# Designing an antibody against a DprA winged helix domain

The target is a DprA winged helix domain-containing protein from Chloroflexota.

Target sequence: MPRREWSRPFPEIKAQILRVLQTDTAHSSDTLVQATGLPFEDVISALRMLRHSGELDFEPEWAGEGVMSAAHNVRLREPNPSSQDH

Starting heavy (HC) and light (LC) variable domains, each numbered sequentially: VH: QVQLQQSGAELVKPGASVKLSCKASGYTFTRYDMNWVRQRPEQGLEWIGWILPRFDVTQYNEKFKGKATLTTDTSSSTAYMQLSRLTSEDSAVYFCARTQGRNLFAYWGQGTLVTVSA VL: DIVMTQSPATLSVTPGDRVSLSCRASQSISNYLHWYQQKSHESPRLLIKYASQSVSGIPSRFSGSGSGSDFTLSINSVEPEDVGVYYCQNALSTSATFGAGTKLELK

Predicted structure:
């Protein structure tokens, strides 16, 4: 489930995640937590939002119904060269 | 080889603003952060903030929010830091630096001296 | 916020001495600790990465040890050219945090 409240402003959370991913090295939710120092719930919720918006992708790991326990192979999607919103 | 070339020394009056530059070469500018670090006379290193040129996204040390503004020009592979409302407390050498790996500051510019004098 | 505490503030040595510089983190940072040297009027230079890993181009007399919250930079035979300030840096968080530095000077 998405969180109702972030530990800090979402733009700051997004910026810290993007900083780790910008080198195009694949990561997991665990390595992102370690690298950013963000709470696990913030990382998981942000990854789901950023995947939905098309900015990154990952393979989810589910712990029971509807609860994402991890994300694997987290990586940025390259902007489409012909995209108007580049 | 990675090089970070910083702009020359600045002598400015209190209340003014200054914009420092850091020109990068030897790597893909948009795949790495750019950091700024302050060193006041006879004092240690203070991290100011970083910018991600690819995303035009920043993070600042709280101490420098409202004082420093980080921008980049990706077409010239140049990072900028504007310092506003200068006081004598802002007199320092300012470094740009790029990380490698986990916050490893492997590459540093030569520093820019800013002197704020009435 | 993780506070990095370096000691001593100043260390006066004779060439040939074996010296140790201390860095303590306010909470565990595993091995995410880097050491830098700054000579007078120069930019900082990376000396040791990840607590104990060597860096190409750095003399072998420099070594690092420790993990968790207690770290040591050792110089096994000080040279006159080693005069300068040595900084440790927390690398666990996305924010950089430096210690206040240890000034190494000749007697």
């Amino acid at each position: 489930m998405p969180r109702r409240e972030w530990s800090r402003p979402f733009p700051e959370i997004k910026a810290q995640i993007l900083r780790v991913l910008q080198t195009d090295t694949a990561h997991s939710s665990d390595t992102l937590v370690q690298a950013t120092g963000l709470p696990f719930e913030d990382v998981i919720s942000a990854l789901r939002m950023l995947r939905h918006s098309g900015e990154l992708d990952f393979e989810p790991e589910w712990a029971g119904e509807g609860v994402m326990s991890a994300a694997h192979n987290v990586r940025l999607r390259e902007p489409n060269p012909s995209s108007q919103d580049h | 080889q990675v090089q970070l070339q910083q702009s020359g020394a600045e002598l400015v009056k209190p209340g003014a603003s200054v914009k420092l530059s850091c020109k990068a070469s030897g790597y893909t500018f948009t795949r790495y952060d750019m950091n700024w670090v302050r060193q006041r006379p006879e004092q240690g290193l203070e991290w100011i903030g970083w910018i991600l040129p690819r995303f035009d996204v920043t993070q600042y040390n709280e101490k420098f929010k409202g004082k420093a503004t980080l921008t980049t020009d990706t077409s010239s592979s140049t990072a900028y830091m504007q310092l506003s409302r200068l006081t004598s407390e802002d007199s320092a050498v300012y470094f740009c630096a790029r990380t490698q790996g986990r916050n490893l500051f492997a590459y540093w510019g030569q520093g820019t001296l800013v002197t704020v004098s009435a | 916020d993780i506070v990095m505490t370096q000691s001593p503030a100043t260390l006066s040595v004779t060439p040939g001495d074996r010296v140790s510089l201390s860095c303590r983190a306010s909470q565990s940072i595993s091995n995410y600790l880097h050491w830098y040297q700054q000579k007078s009027h120069e930019s900082p230079r990376l000396l040791i990465k990840y607590a104990s890993q060597s860096v190409s181009g750095i003399p072998s007399r420099f070594s690092g040890s420790g993990s968790g919250s207690d770290f040591t930079l050792s110089i096994n035979s000080v040279e006159p050219e080693d005069v300068g300030v040595y900084y440790c840096q927390n690398a666990l968080s996305t924010s950089a945090t430096f210690g206040a530095g240890t000034k190494l000077e000749l007697k």

Every structure and binding outcome here is predicted by computer, not measured.

## The light-chain edge

Round 1. Does LC Leu92Thr improve or worsen binding?

Result: It is predicted to improve it, and this variant becomes the parent sequence. The leucine, in CDR-L3, only grazes target Ala35, and threonine makes no lasting contact, so any benefit is probably indirect. HC Arg54 gains a hydrogen bond to the backbone of target Gln22 and HC Phe55 packs against that residue, while LC Thr94 loses a backbone hydrogen bond to target Arg19.

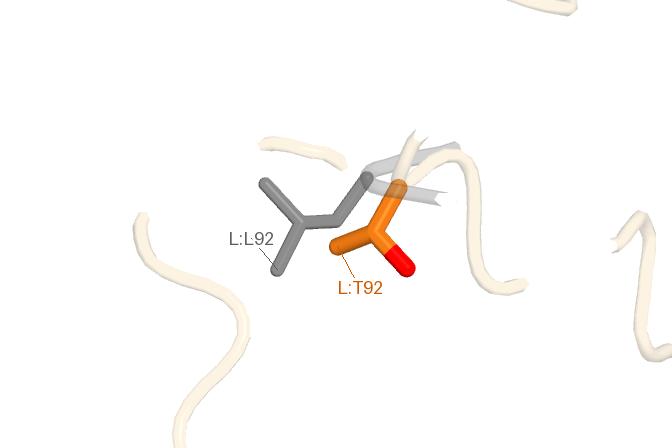
LC Leu92Thr, with no target residue near enough to draw; in close-ups, old side chains are gray, new ones orange and target residues blue. In every panel, a dashed line is a polar contact in that particular model; only those that persist from model to model count as bonds in the text.

## Around target Arg19 and Asp24

Round 2. Is HC Arg31Ser something to worry about or to welcome?

Result: To worry about, as predicted binding is far worse. This CDR-H1 arginine packs against target Thr23 and forms a salt bridge with target Asp24. Serine is short and uncharged, which may be why the variant has no reliable placement.

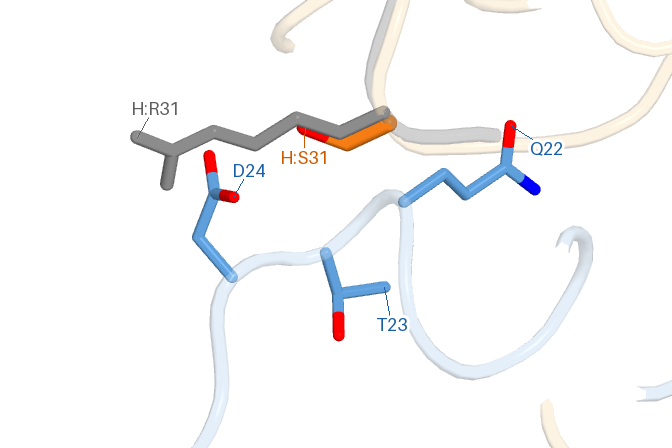
HC Arg31Ser beside target Gln22, Thr23 and Asp24.

Round 3. What is the net effect of HC Asp33Arg?

Result: A large net loss in predicted binding. The CDR-H1 aspartate forms a salt bridge with target Arg19, on a helix. Reversing the charge presumably turns attraction into repulsion, and no dependable complex emerges.

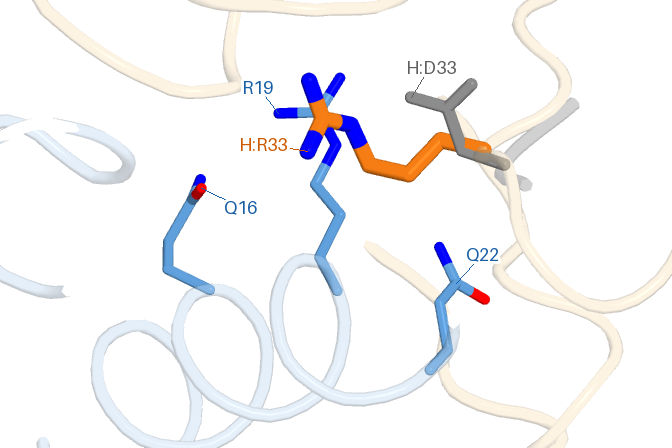
HC Asp33Arg near target Gln16, Arg19 and Gln22.

Round 4. What happens if we go with HC Leu52Trp?

Result: Predicted binding gets much weaker. The CDR-H2 leucine rests against target Leu18 and Arg19, whereas the tryptophan variant cannot be placed with confidence. The larger ring may not fit as this parent sequence sits on the helix.

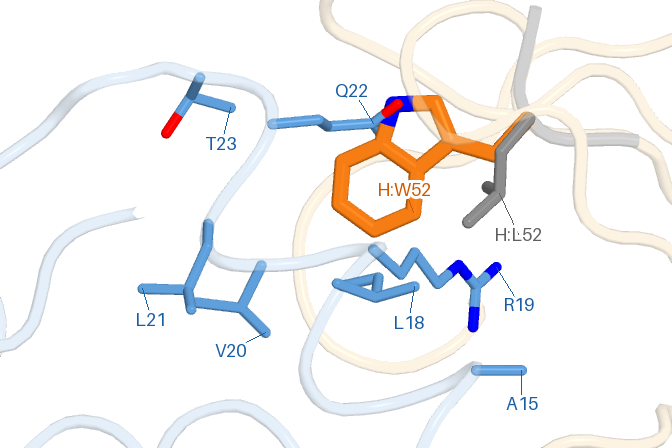
HC Leu52Trp with target residues including Leu18, Arg19 and Gln22.

## The flanks of the site

Round 5. How would you describe the impact of LC Ser93Thr?

Result: Negligible, most likely, so the parent sequence stays. This CDR-L3 serine hydrogen-bonds with target Arg8, Gln16 and the Thr36 backbone, and lies against target Gly37. Threonine holds none of these steadily, so the contacts do not explain the even outcome.

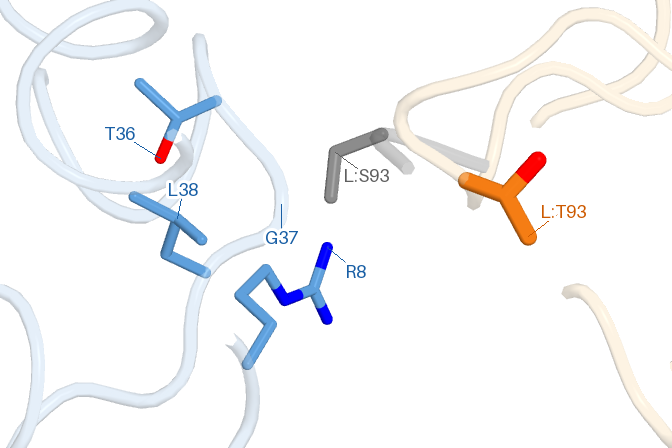
LC Ser93Thr near target Arg8, Thr36, Gly37 and Leu38.

Round 6. Does HC Tyr32Leu give the target a stronger partner?

Result: No, a weaker one is predicted. The CDR-H1 tyrosine only brushes target Gln22 and Thr23, yet with leucine the binding position becomes uncertain. Such faint contacts offer little explanation.

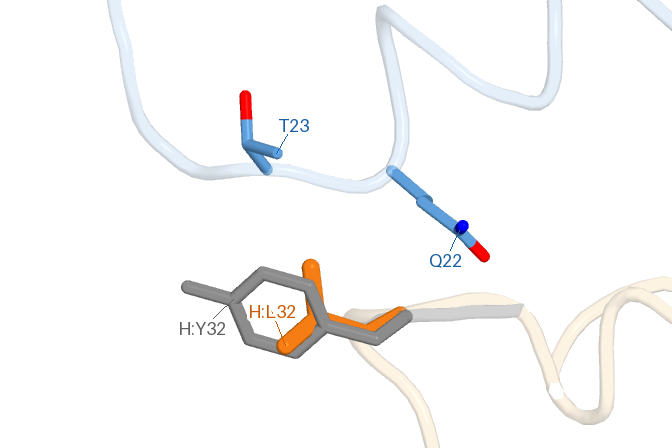
HC Tyr32Leu beside target Gln22 and Thr23.

## Across the binding loops

Round 7. Do HC Thr30Tyr, Asp33Asn, Leu52Phe and Arg102Tyr together improve or worsen binding?

Result: They are predicted to worsen it greatly, leaving no trustworthy complex. HC Thr30 only skims target Gln22, but HC Asp33 supplies the charge for target Arg19 and HC Leu52 packs on that helix. HC Arg102, in CDR-H3, bonds to the target Gln34 backbone and touches target Ala35. This round cannot apportion the blame.

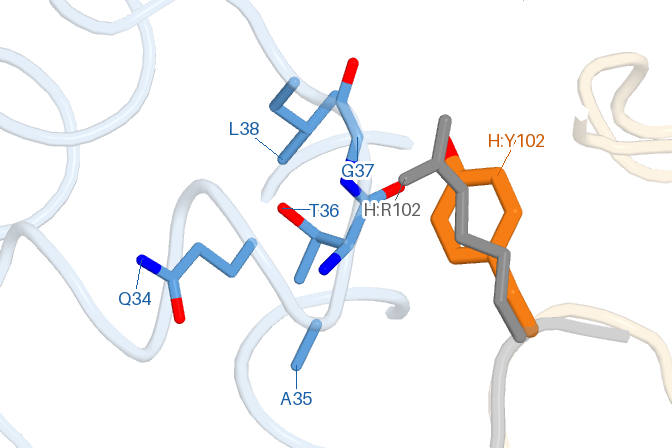
HC Arg102Tyr beside target Gln34 through Leu38.

Round 8. Is HC Leu52Phe alone cause for concern or for hope?

Result: Concern, since binding is predicted to worsen sharply. Leucine's packing against target Leu18 and Arg19 gives way to an uncertain placement, so this change could by itself account for round 7. This parent sequence seems to accommodate aromatic rings poorly here.

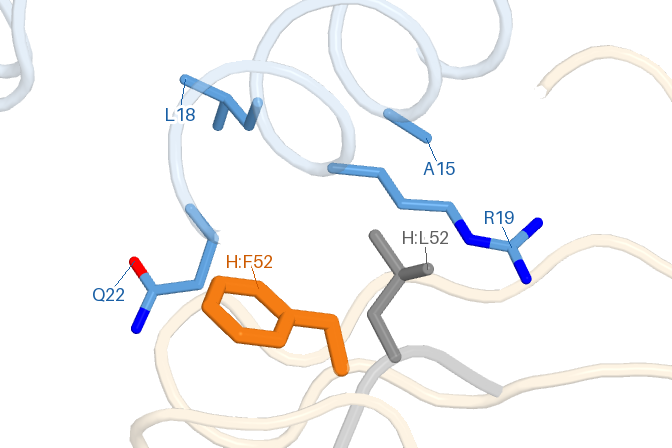
HC Leu52Phe near target Ala15, Leu18, Arg19 and Gln22.

Round 9. What is the net effect of HC Arg31Ser, Trp50Met and Phe55Trp with LC Thr94Glu?

Result: A large predicted loss, with no convincing complex. In the parent sequence, HC Trp50 covers target Ala15 and Arg19, HC Phe55 meets target Leu18, Gln22 and Leu76, and LC Thr94 touches target Arg8. HC Arg31Ser, which removes the bridge to target Asp24, is already damaging alone, so we learn little about the others.

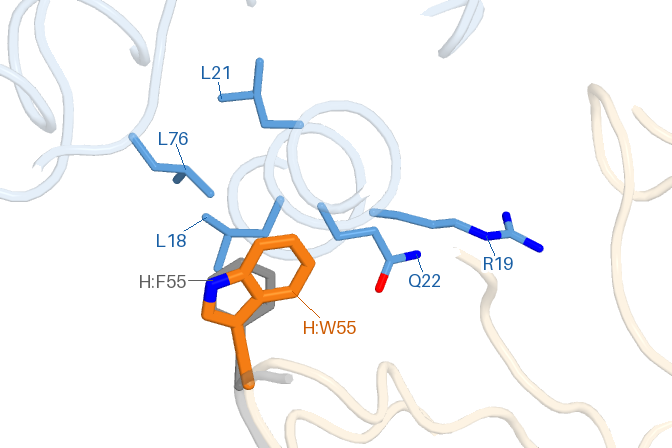
HC Phe55Trp with target residues including Leu18, Gln22 and Leu76.

Round 10. What happens if we combine HC Leu52Trp and Arg102Val with LC Thr92Gln and Ser93Thr?

Result: Predicted binding improves, and all four changes enter the parent sequence. The antibody shifts on the target. HC Trp52 keeps leucine's contacts with target Leu18 and Arg19 and adds target Gln22 and Leu76. HC Val102 packs against target Val20 and Ala35, while LC Gln92 touches target Ala35 and takes over the bond that HC Arg102 made to the target Gln34 backbone. LC Thr93 bonds with target Gln16 and the Ala35 backbone, giving up serine's contacts with target Arg8, Thr36 and Gly37.

Elsewhere, HC Asp33 gains hydrogen bonds to target Gln22, and HC Asn35 to target Arg19. HC Arg54 lets go of target Gln22 and Asp24, and HC Phe55 leaves target Leu18. The shift plausibly makes room for the tryptophan that fares so poorly alone, but the gain belongs to the combination.

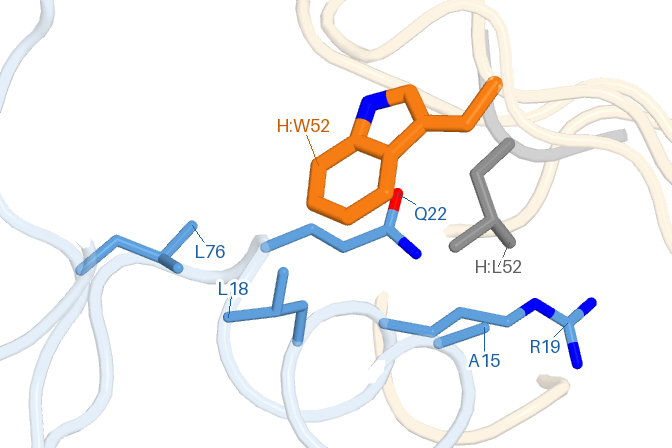
HC Leu52Trp with target Ala15, Leu18, Arg19, Gln22 and Leu76.

## The heavy chain along the target helix

Round 11. How would you describe the impact of HC Asn103Gln?

Result: Strongly negative, most likely. The CDR-H3 asparagine hydrogen-bonds to target Arg19, and the glutamine variant finds no reliable position. Both carry an amide, so side-chain length probably matters.

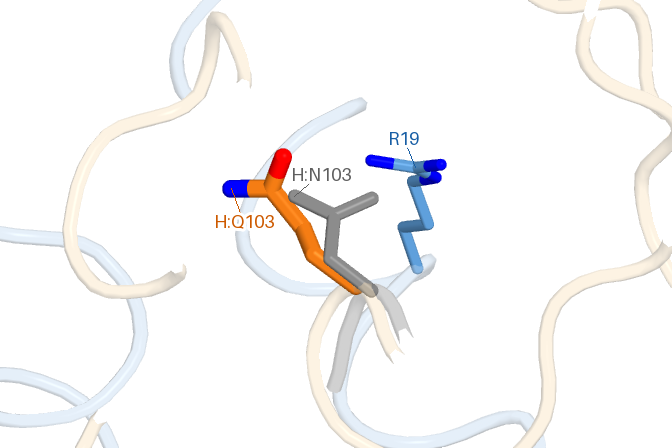
HC Asn103Gln beside target Arg19.

Round 12. Does HC Gly101Ala give the target a stronger partner?

Result: No, a much weaker one is predicted. Either residue at this CDR-H3 position only grazes target Thr23. However, HC Asp33 loses its backbone bond to target Gln22 and LC Ser30 leaves target Gln34, although HC Phe55 and Val57 gain packing on target Leu18 and Ala15, respectively. The loop may need a shape that glycine adopts more easily.

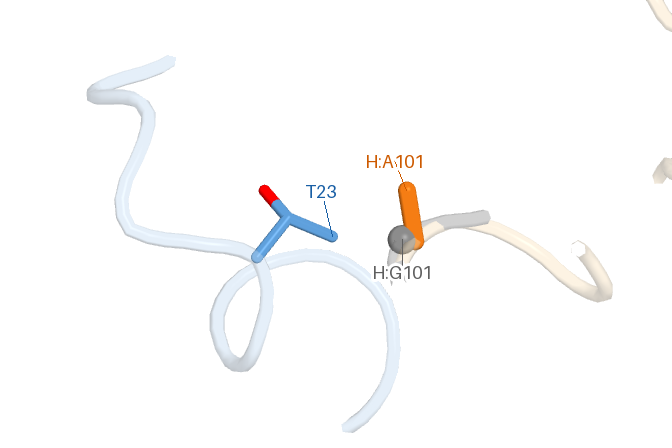
HC Gly101Ala beside target Thr23.

Round 13. Does HC Tyr32Leu improve or worsen binding in the current parent sequence?

Result: It is predicted to improve it, and the change is kept. Leucine packs against target Gln22, which tyrosine hardly reaches. The contrast with round 6 suggests that the shifted antibody now puts this branched side chain where it can be useful.

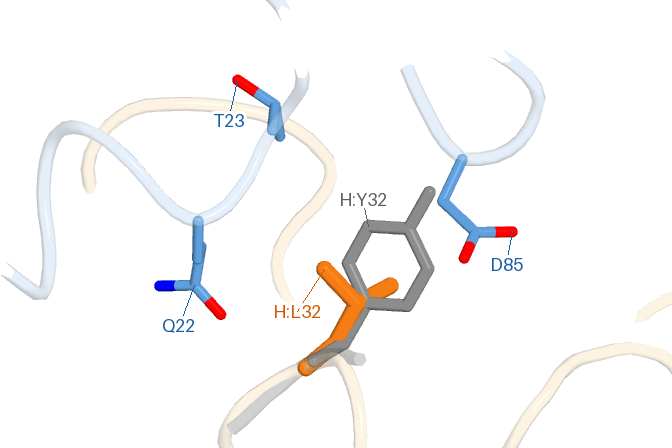
HC Tyr32Leu with target Gln22, Thr23 and Asp85.

Round 14. Should we worry about or welcome HC Trp52Leu, which restores the starting residue?

Result: Worry, as predicted binding falls steeply. Tryptophan spans target Leu18, Arg19 and Gln22, while leucine reaches only the last. This isolates the ring's value in the present design, where its broad surface seems needed to cover the helix.

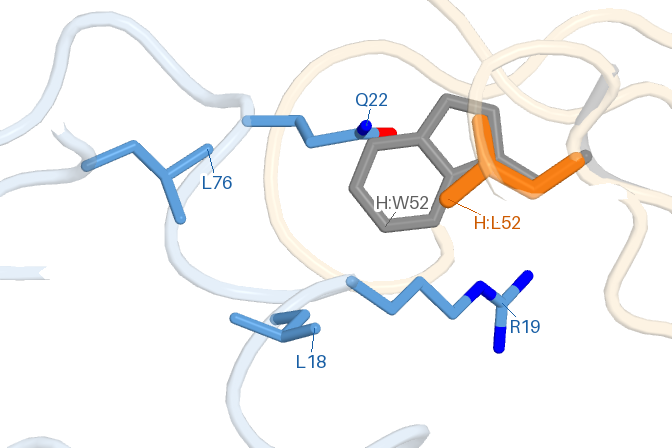
HC Trp52Leu near target Leu18, Arg19, Gln22 and Leu76.

## CDR-L3 and the target backbone

Round 15. What is the net effect of LC Thr94Glu?

Result: A net loss in predicted binding. Threonine packs against target Arg8, Gln16, Thr36 and Leu38, and bonds to the target Thr36 backbone through both its side chain and its main chain. Glutamate gains a salt bridge with target Arg8 and hydrogen bonds to target Gln16, but loses the side-chain bond and the packing on target Thr36 and Leu38. HC Gln59 also releases target Gln16, while HC Thr99 gains a bond to target Arg19. Threonine's close fit apparently outweighs the new charge pair.

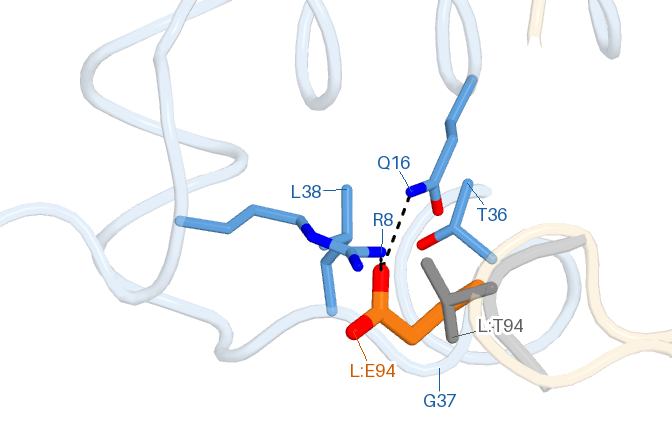
LC Thr94Glu with target Arg8, Gln16, Thr36, Gly37 and Leu38.

Round 16. What happens if we go with LC Gln92Phe?

Result: Predicted binding gets far weaker, and the placement becomes doubtful. Glutamine bonds to the target Gln34 backbone and rests on target Ala35. Phenylalanine cannot make that bond, and its ring may crowd the site.

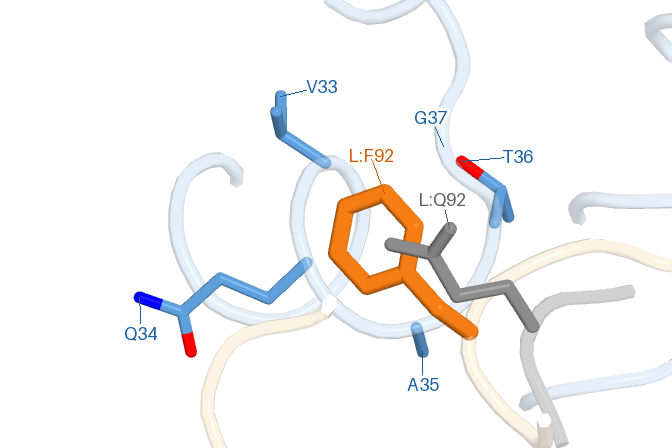
LC Gln92Phe beside target Val33 through Gly37.

## What this target wants

The best design comes from round 13 and carries HC Tyr32Leu, Leu52Trp and Arg102Val with LC Leu92Gln and Ser93Thr. It is predicted to bind far better than the start, through a confidently modelled interface.

Its sequence is: VH: QVQLQQSGAELVKPGASVKLSCKASGYTFTRLDMNWVRQRPEQGLEWIGWIWPRFDVTQYNEKFKGKATLTTDTSSSTAYMQLSRLTSEDSAVYFCARTQGVNLFAYWGQGTLVTVSA VL: DIVMTQSPATLSVTPGDRVSLSCRASQSISNYLHWYQQKSHESPRLLIKYASQSVSGIPSRFSGSGSGSDFTLSINSVEPEDVGVYYCQNAQTTSATFGAGTKLELK

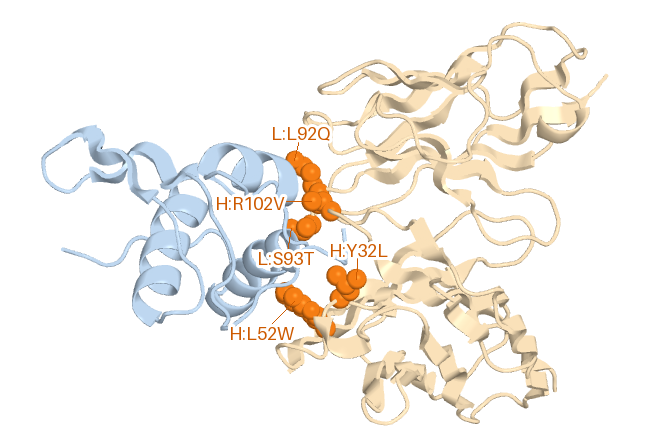
The whole final complex, with the target pale blue, the binder pale orange and side chains that differ from the start as orange spheres.

The predictions favor surrounding target Arg19 with a negative charge at HC Asp33, short amides at HC Asn35 and Asn103, and broad rings at HC Trp50 and Trp52. Nearby, HC Leu32 packs against target Gln22, HC Gln59 bonds to target Gln16, and HC Arg54 pairs with target Glu78.

Along target Gln34 to Thr36, they favor polar residues that bond to the backbone: LC Gln92, Thr93 and Thr94. HC Val102 and LC Ser30 and Tyr32 add packing there.

They disfavor arginine at HC 33, a longer amide at HC 103, alanine in place of HC Gly101, phenylalanine at LC 92 and glutamate at LC 94. Replacing HC Arg31 with serine also looks costly, though that is tested only before the shift. Finally, they favor judging each residue in context: HC Leu32 and Trp52 both lower predicted binding in the earlier arrangement and raise it in the later one.